Q: The target is the ATPase component of a bacterial ABC transporter, and the binder is a nanobody.

Target: MGGYHDARGQQAQSLATKQSKVKSEADVAVTKAETVKRGSNKLSYNLQRELEGLPQRLEELEASLESLQAQVADASFFSQPHDHTQKVLADMAQAEQALEEAFERWEYLEALKNGA

Starting design: DVQLVESGGGLVQPGGSLRLSCAYSGSTSNIYAMDWYRQAPGKERELVAGIDPSPIPYADSTNYADSVKGRFTISRDSAKNTVYLQMNSLKPEDTAVYYCNAYVTGRYSDDDYWGQGTQVTVSS

Predicted starting complex, target first:
Amino acid sequence: MGGYHDARGQQAQSLATKQSKVKSEADVAVTKAETVKRGSNKLSYNLQRELEGLPQRLEELEASLESLQAQVADASFFSQPHDHTQKVLADMAQAEQALEEAFERWEYLEALKNGA
Amino acid sequence: DVQLVESGGGLVQPGGSLRLSCAYSGSTSNIYAMDWYRQAPGKERELVAGIDPSPIPYADSTNYADSVKGRFTISRDSAKNTVYLQMNSLKPEDTAVYYCNAYVTGRYSDDDYWGQGTQVTVSS
């Protein structure tokens, strides 16, 4: 289920009035759609930036998870102090969750880009 | 919700430097990125610099408008919940209100939060 947040709620920079400082676009605390071209399923600046950054973010998460998994797989891991082993296990669980969420977010953004 | 408070603006001569600060608070765990924008009188608000915090052990990713590359540096101190914009070699065309923005995401949602802005004036 897509969470329909007000991605189109970003304030539009409207310069319709030259006589006064830009009007409060309170009526344009409107959707980001006012700055995004209609008739095409283009992402806003921030959504496109996020999508473009996801490959690197996924690579970073995968590398972090692999490093943590290697530590846990070391034969001496459970001989280390409890505080350390618990932190590594917690960090590994967090990395697994972050990776899953990043893949779900990527799928969502790709769907938005393609008009879903 | 996220709250943003900018500070550090002021009047400075051409060639001078200022450091802007943006303190963020509230529901900050879902901040994907933080940016500095600026708006000069009669102009549209424009992106100046952005920082995308790395989620796990990598360094933050930064980006800059062409007009400020090499002069401005964005950075983050997560212990202080603060993003900075170091502005060097300031020019009269850098005169604007500078705004901090937080891009907040969920699995299927996103939103932008803005501070009130801080005035930077570069004039002799």
């Amino acid at each position: 289920m897509g969470g329909y947040h007000d991605a189109r709620g970003q304030q539009a920079q409207s310069l319709a009035t030259k006589q006064s400082k830009v009007k409060s676009e309170a009526d344009v605390a409107v959707t980001k759609a006012e700055t995004v071209k209609r008739g095409s399923n283009k992402l806003s600046y921030n959504l496109q930036r996020e999508l473009e950054g996801l490959p690197q973010r996924l690579e970073e998460l995968e590398a972090s998870l692999e490093s943590l998994q290697a530590q846990v797989a070391d034969a001496s891991f459970f001989s280390q102090p409890h505080d350390h082993t618990q932190k590594v296990l917690a960090d590994m669980a967090q990395a697994e969750q972050a990776l899953e969420e990043a893949f779900e977010r990527w799928e969502y953004l790709e769907a938005l880009k393609n008009g879903a | 919700d996220v709250q943003l408070v900018e500070s550090g603006g002021g009047l400075v001569q051409p060639g001078g430097s200022l450091r802007l600060s943006c303190a963020y608070s509230g529901s900050t765990s879902n901040i994907y990125a933080m940016d500095w924008y600026r708006q000069a009188p009669g102009k549209e608000r424009e992106l100046v610099a952005g920082i995308d915090p790395s989620p796990i052990p990598y360094a933050d990713s930064t980006n800059y408008a062409d007009s400020v590359k090499g002069r401005f540096t964005i950075s983050r101190d997560s212990a202080k919940n603060t993003v900075y914009l170091q502005m060097n070699s300031l020019k009269p065309e850098d005169t604007a209100v500078y705004y901090c923005n937080a891009y907040v995401t969920g699995r299927y949602s996103d939103d932008d939060y803005w501070g009130q802005g801080t005035q930077v004036t570069v004039s002799s």

How does the nanobody sit?

A: All structures and binding effects here are computed, not measured. The nanobody lies against the target's helices. With each chain numbered sequentially, not by an antibody scheme, CDR1 meets target E50 and R57, and binder D35 and D52 form salt bridges with target R49. CDR2 also covers target E60 and L61, while CDR3 reaches from target N46 and E50 across to E101, E104, R105 and Y108.

Q: Binder D35 pairs with target R49, which binder G50 only grazes. How would D35N/G50I change the interaction?

A: It is predicted to weaken it, so the starting design stays. No reliable pose emerges. Losing the charge or crowding target R49 could be responsible.

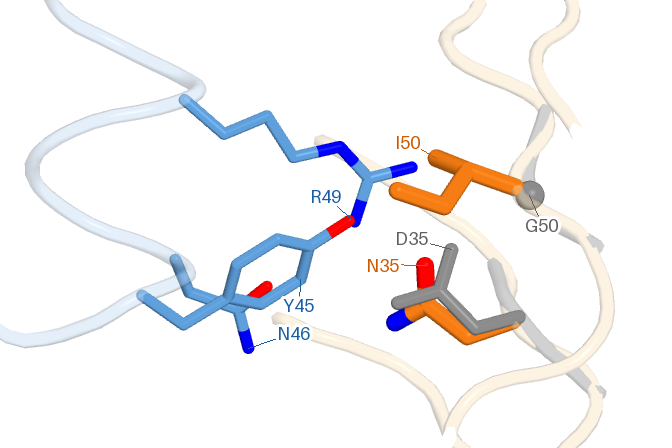
D35N/G50I laid onto the earlier pose, with old side chains gray, new ones orange, and target Y45, N46 and R49 blue. The close-ups each come from a single predicted structure, whose polar contacts are dashed; the text goes by what most predictions agree on, which may be fewer bonds.

Q: Binder Y32 rests on target E50 and R57, and binder D112 hydrogen-bonds to target N46. If Y32G/D112E were the only difference from the running best, would binding remain the same?

A: No, predicted binding falls sharply, and the pair is dropped. The pose is uncertain, but glycine removes an aromatic surface, and the longer glutamate may fit poorly beside target N46.

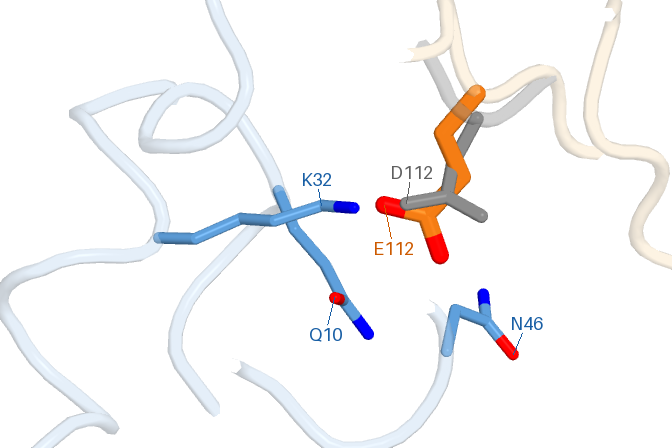
D112E laid onto the earlier pose, near target Q10, K32 and N46.

Q: Y32W/D52R replaces that same tyrosine and the binder's other aspartate paired with target R49. Say whether it raises binding.

A: It does in the predictions, and this becomes the running best. Binder W32 keeps target E50 and R57 and adds G53 and L54. Binder R52 hydrogen-bonds to target Q56, though close to the like charge of R57. As the pose shifts, binder S61 also bonds to target Q56. The larger ring plausibly fills the space over the target's glycine, but the two effects aren't separated.

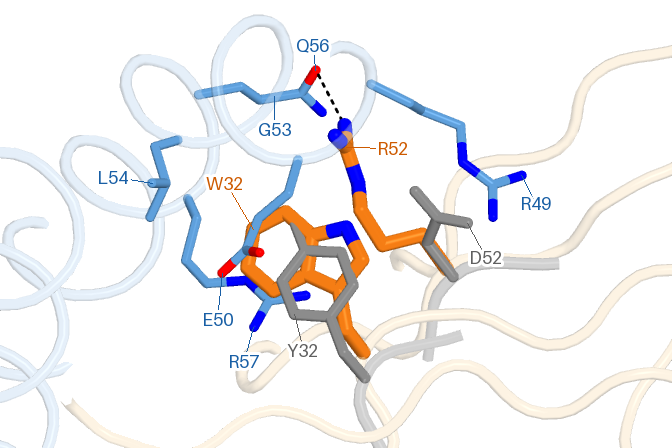
Y32W/D52R among target E50, G53, L54, Q56 and R57.

Q: Binder P55 lies against target R57, E60 and L61, and binder G106 has a backbone hydrogen bond with target R105. Briefly: P55V/G106R and binding?

A: Modelled binding improves, and both replacements carry forward. Binder V55 keeps the packing and adds a backbone hydrogen bond with target E60, while binder R106 keeps the bond glycine made. Unlike proline, valine has a backbone NH to donate, which may contribute.

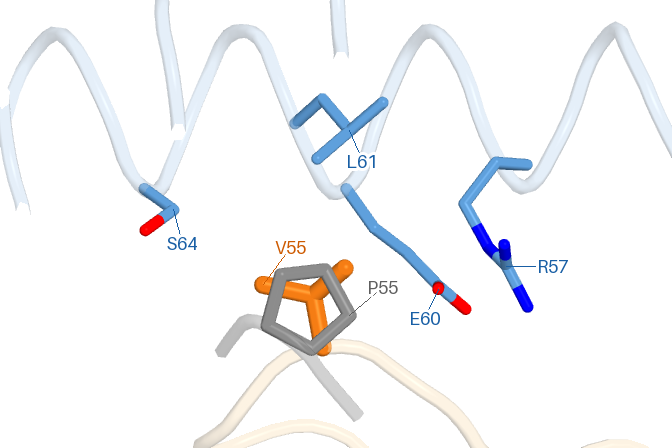
P55V beside target R57, E60, L61 and S64.

Q: Binder W32 covers target E50, G53, L54 and R57, and binder R107 forms salt bridges with target E101 and E104. How would W32F/R107H change the interaction?

A: It is expected to weaken it greatly, so neither is kept. Binder F32 reaches only target R49 and E50, and binder H107 touches target E101 without either salt bridge. Reduced ring coverage and lost charge pairing are both possible causes.

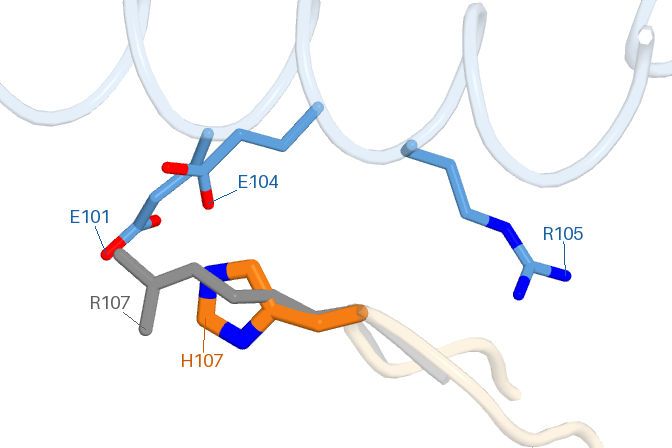
R107H near target E101, E104 and R105, with the old binder laid onto the new pose.

Q: Binder R52 now bonds to target Q56 and pairs with E60, and binder R106 has its backbone bond with target R105. With only R52K/R106W changed, would binding remain the same?

A: Yes, predicted binding is about level, and the running best stands. Binder K52 merely brushes target G53, while binder W106 keeps the backbone bond. That suggests the arginine contacts at 52 are dispensable and the side chain at 106 matters little.

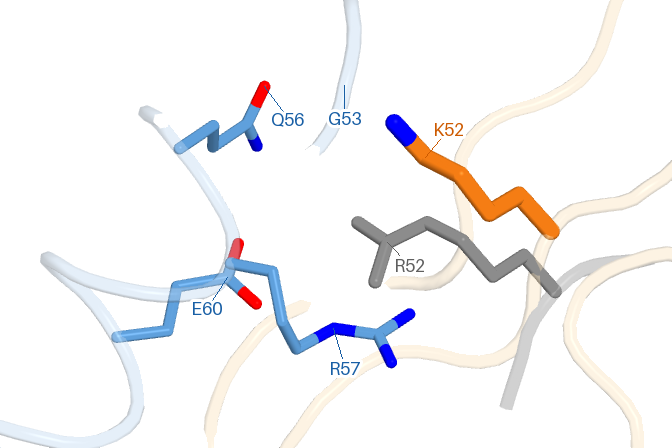
R52K beside target G53, Q56, R57 and E60.

Q: Binder W32 spans target E50 to R57, and binder T105 sits against target E50 and R105. Say whether W32H/T105W raises binding.

A: It doesn't; computed binding drops steeply, and the design is set aside. There is no dependable pose to explain why. Histidine may cover too little, or tryptophan may be too bulky in threonine's place.

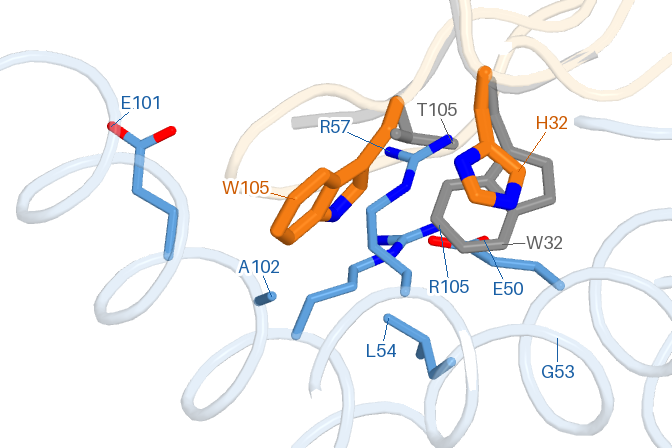
W32H/T105W laid onto the earlier pose, near target E50, G53, R57 and R105.

Q: W32D/R52N replaces the binder's ring over target G53 and its arginine at target Q56 and E60. Briefly, what happens to binding?

A: The pair impairs it in the model and isn't kept. Binder D32 sits against the like charge of target E50, binder N52 hardly reaches target R49, and backbone bonds with target R57 and E60 disappear. Repulsion and lost packing probably both count.

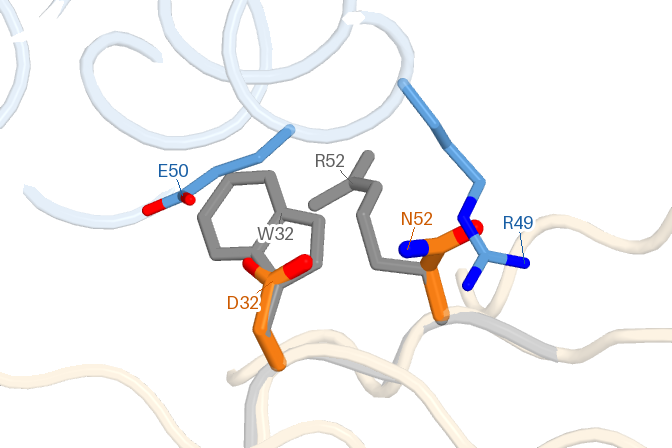
W32D/R52N near target R49 and E50, with the old binder laid onto the new pose.

Q: Binder S54 skims target E60, and binder R107 bridges target E101 and E104. How would S54G/R107H change the interaction?

A: It likely wouldn't change it, by prediction, so the running best stays. Binder G54 remains marginal, and binder H107 touches target E101 and hydrogen-bonds to E104. Since histidine is tolerated here, W32F looks the likelier cause of the W32F/R107H loss.

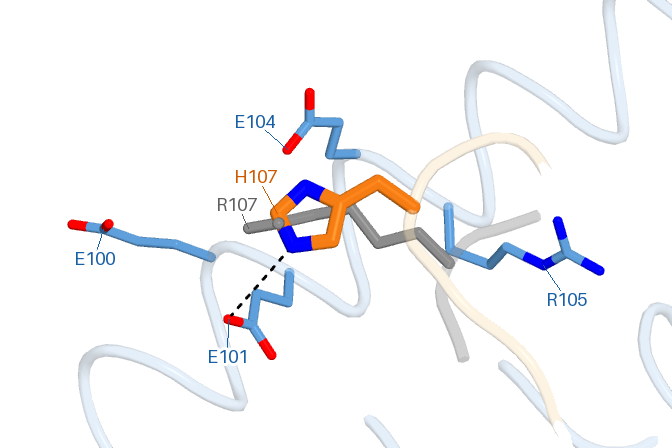
R107H beside target E100, E101, E104 and R105.

Q: Next to that arginine, binder Y108 meets the target's own Y108 through packing and a backbone bond. If R107S/Y108F were the only difference, would binding remain the same?

A: Yes, it is expected to stay about the same, and neither is adopted. Binder S107 hydrogen-bonds to target E104, and binder F108 still rests on target Y108. A neutral polar contact apparently can stand in for the salt bridges.

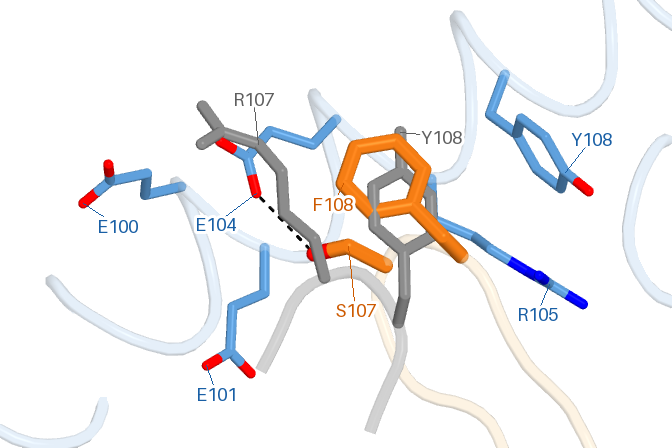
R107S/Y108F near target E101, E104, R105 and Y108.

Q: Binder R52 contacts target Q56 and E60 near the positive R57, and binder P53 has a backbone bond with that R57. Say whether R52D/P53V raises binding.

A: It does, as modelled, giving a new running best. Binder D52 regains its original salt bridge with target R49, and binder V53 keeps the backbone bond, although binder V55 loses its bond with target E60. Better charge matching may help, as may freeing the loop from proline.

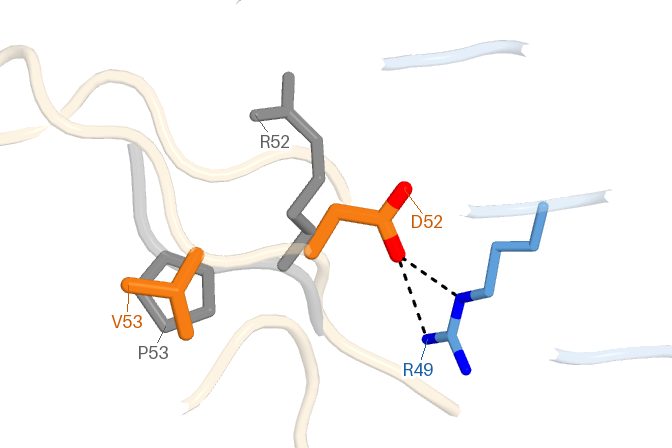
R52D/P53V near target R49, with the old binder laid onto the new pose.

Q: Binder W32 still covers its patch around target G53, and binder D110 now pairs with target R105. Briefly: W32Y/D110G and binding?

A: Predicted binding is impaired, so both are discarded. Binder Y32 keeps target E50 and R57 but misses G53 and L54, and binder G110 loses the salt bridge. Either the smaller ring or the glycine could account for it.

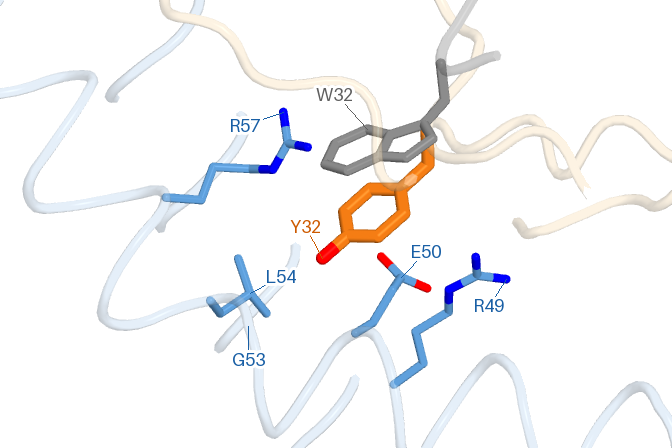
W32Y among target R49, E50, G53, L54 and R57.

Q: Binder S54 is at the fringe of target R57 and E60, and binder D110 has that bridge to target R105. How would S54K/D110S change the interaction?

A: It is predicted to strengthen it, and this becomes the running best. Binder K54 and Y58 settle against target E60, and binder V55 regains its backbone bond there, though binder I56 loses that contact. Binder S110 makes a backbone bond with target E34. Lysine may suit the acidic neighbour, but either replacement could drive the gain.

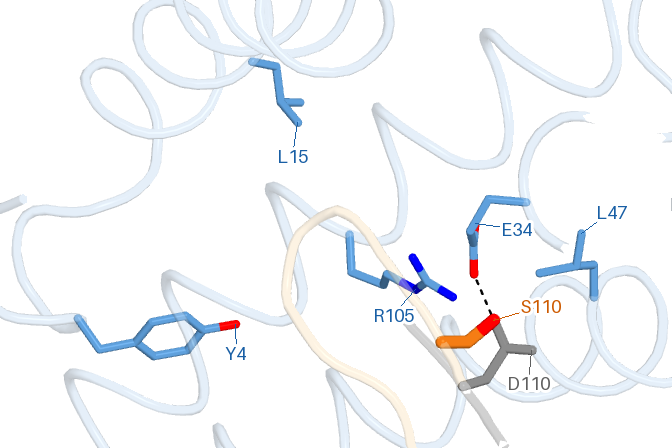
D110S near target E34, L47 and R105.

Q: Binder S109 and S110 have backbone bonds with target R105 and E34, respectively. With only S109D/S110P changed, would binding remain the same?

A: No, computed binding decreases, and the serines stay. Both bonds vanish, although binder P110 leans on target L47 and R105, and binder Y108 gains a backbone bond with the latter. Proline's rigidity and missing NH may disturb the loop, though the aspartate could also contribute.

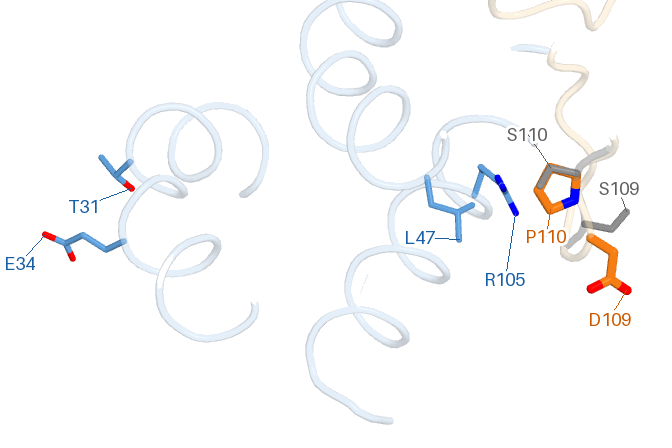
S109D/S110P near target T31, E34, L47 and R105.

Q: Binder V55 lies against target R57, E60 and L61, and binder Y58 against target E60. Say whether V55D/Y58G raises binding.

A: It doesn't; it lowers predicted binding and is left behind. Neither new residue holds a steady contact, and binder V53 and K54 lose contacts too. An acid near target E60 and the missing ring probably loosen CDR2.

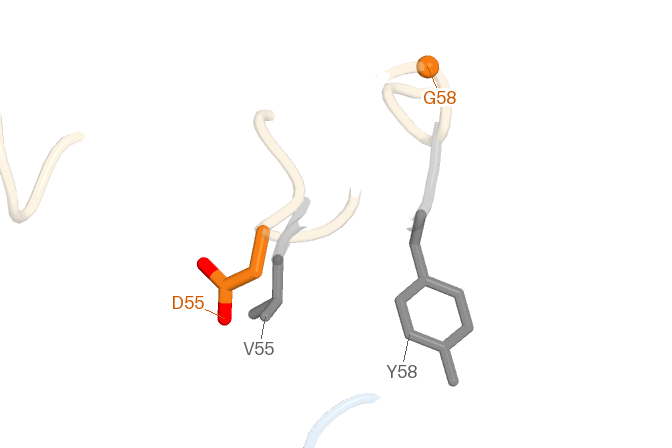
V55D/Y58G with the old binder laid onto the new pose and no target residue close enough to draw.

Q: Binder W32 covers target E50, G53, L54 and R57, and binder K54 touches target E60. Briefly: W32R/K54I and binding?

A: Modelled binding is severely impaired, so the running best holds. Both new residues meet target R57, binder R32 bringing a like charge, and CDR2 loses backbone bonds with target R57 and E60. Trading broad packing for repulsion is a plausible cause, alongside losing the lysine.

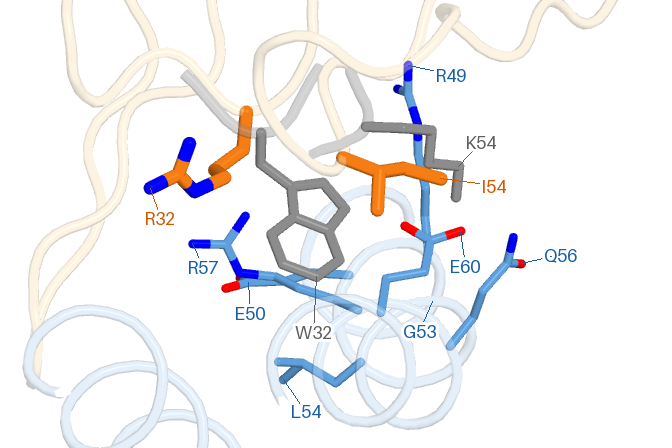
W32R/K54I among target E50, G53, L54, R57 and E60.

Q: Binder I51 scarcely meets target R49, while binder R107 pairs with target E101 and E104. How would I51D/R107D change the interaction?

A: It is predicted to weaken it greatly, and neither is kept. Binder D107 faces the like charge of target E104, binder D51 gains no salt bridge, and CDR2 contacts rearrange. Since histidine and serine are tolerated at 107, repulsion seems likelier than the loss of arginine itself. Aspartate at 51 may also unsettle CDR2.

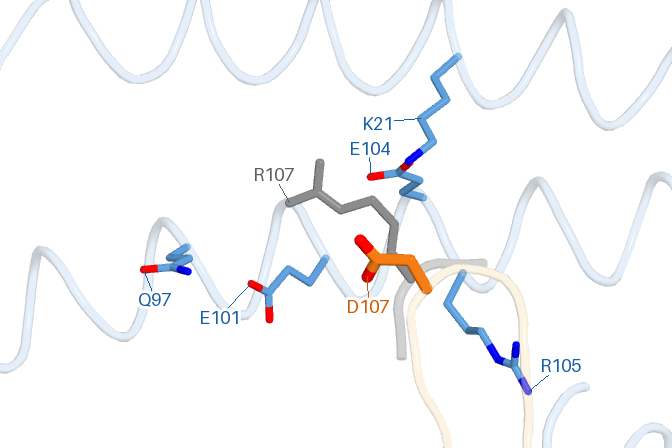
R107D near target E101, E104 and R105.

Q: Which design is best overall?

A: The one carrying Y32W/P53V/S54K/P55V/G106R/D110S. It is predicted to bind far better than the start, with a confidently modelled interface.

Final design: DVQLVESGGGLVQPGGSLRLSCAYSGSTSNIWAMDWYRQAPGKERELVAGIDVKVIPYADSTNYADSVKGRFTISRDSAKNTVYLQMNSLKPEDTAVYYCNAYVTRRYSSDDYWGQGTQVTVSS

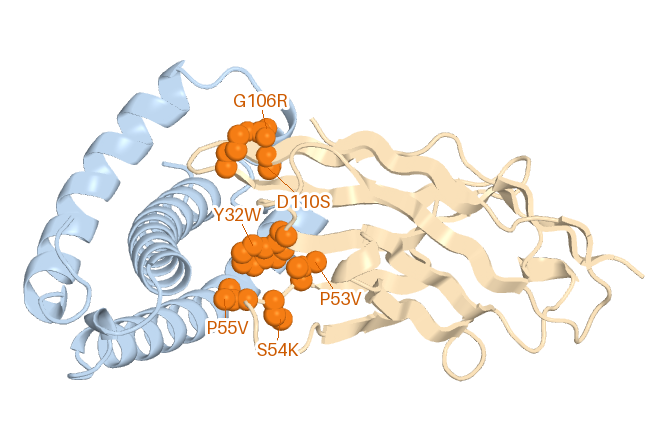
The final complex, with the target pale blue, the binder pale orange and side chains that differ from the start as orange spheres.

Q: What does this target want from a binder?

A: Replacements come in pairs, so individual roles are inferred. The predictions favor tryptophan at binder 32, covering target E50, G53, L54 and R57; every design that replaces it fares worse. They favor aspartates at binder 35 and 52 for target R49. Along target R57, E60 and L61, they favor a CDR2 with valines at 53 and 55, lysine at 54 and tyrosine at 58, combining packing with backbone bonds.

In CDR3, the favored design keeps binder Y103 and D112 at target N46, an aromatic ring against target Y108, and serines at binder 109 and 110 with backbone bonds to target R105 and E34. Binder 106 accepts very different side chains, and 107 can be positive or neutral and polar.

The predictions disfavor designs with a smaller or charged residue at binder 32, or with acids at binder 55 or 107, which face target glutamates. They also suggest caution with bulk at binder 50 or 105, acids at 51 or 109, and proline at 110.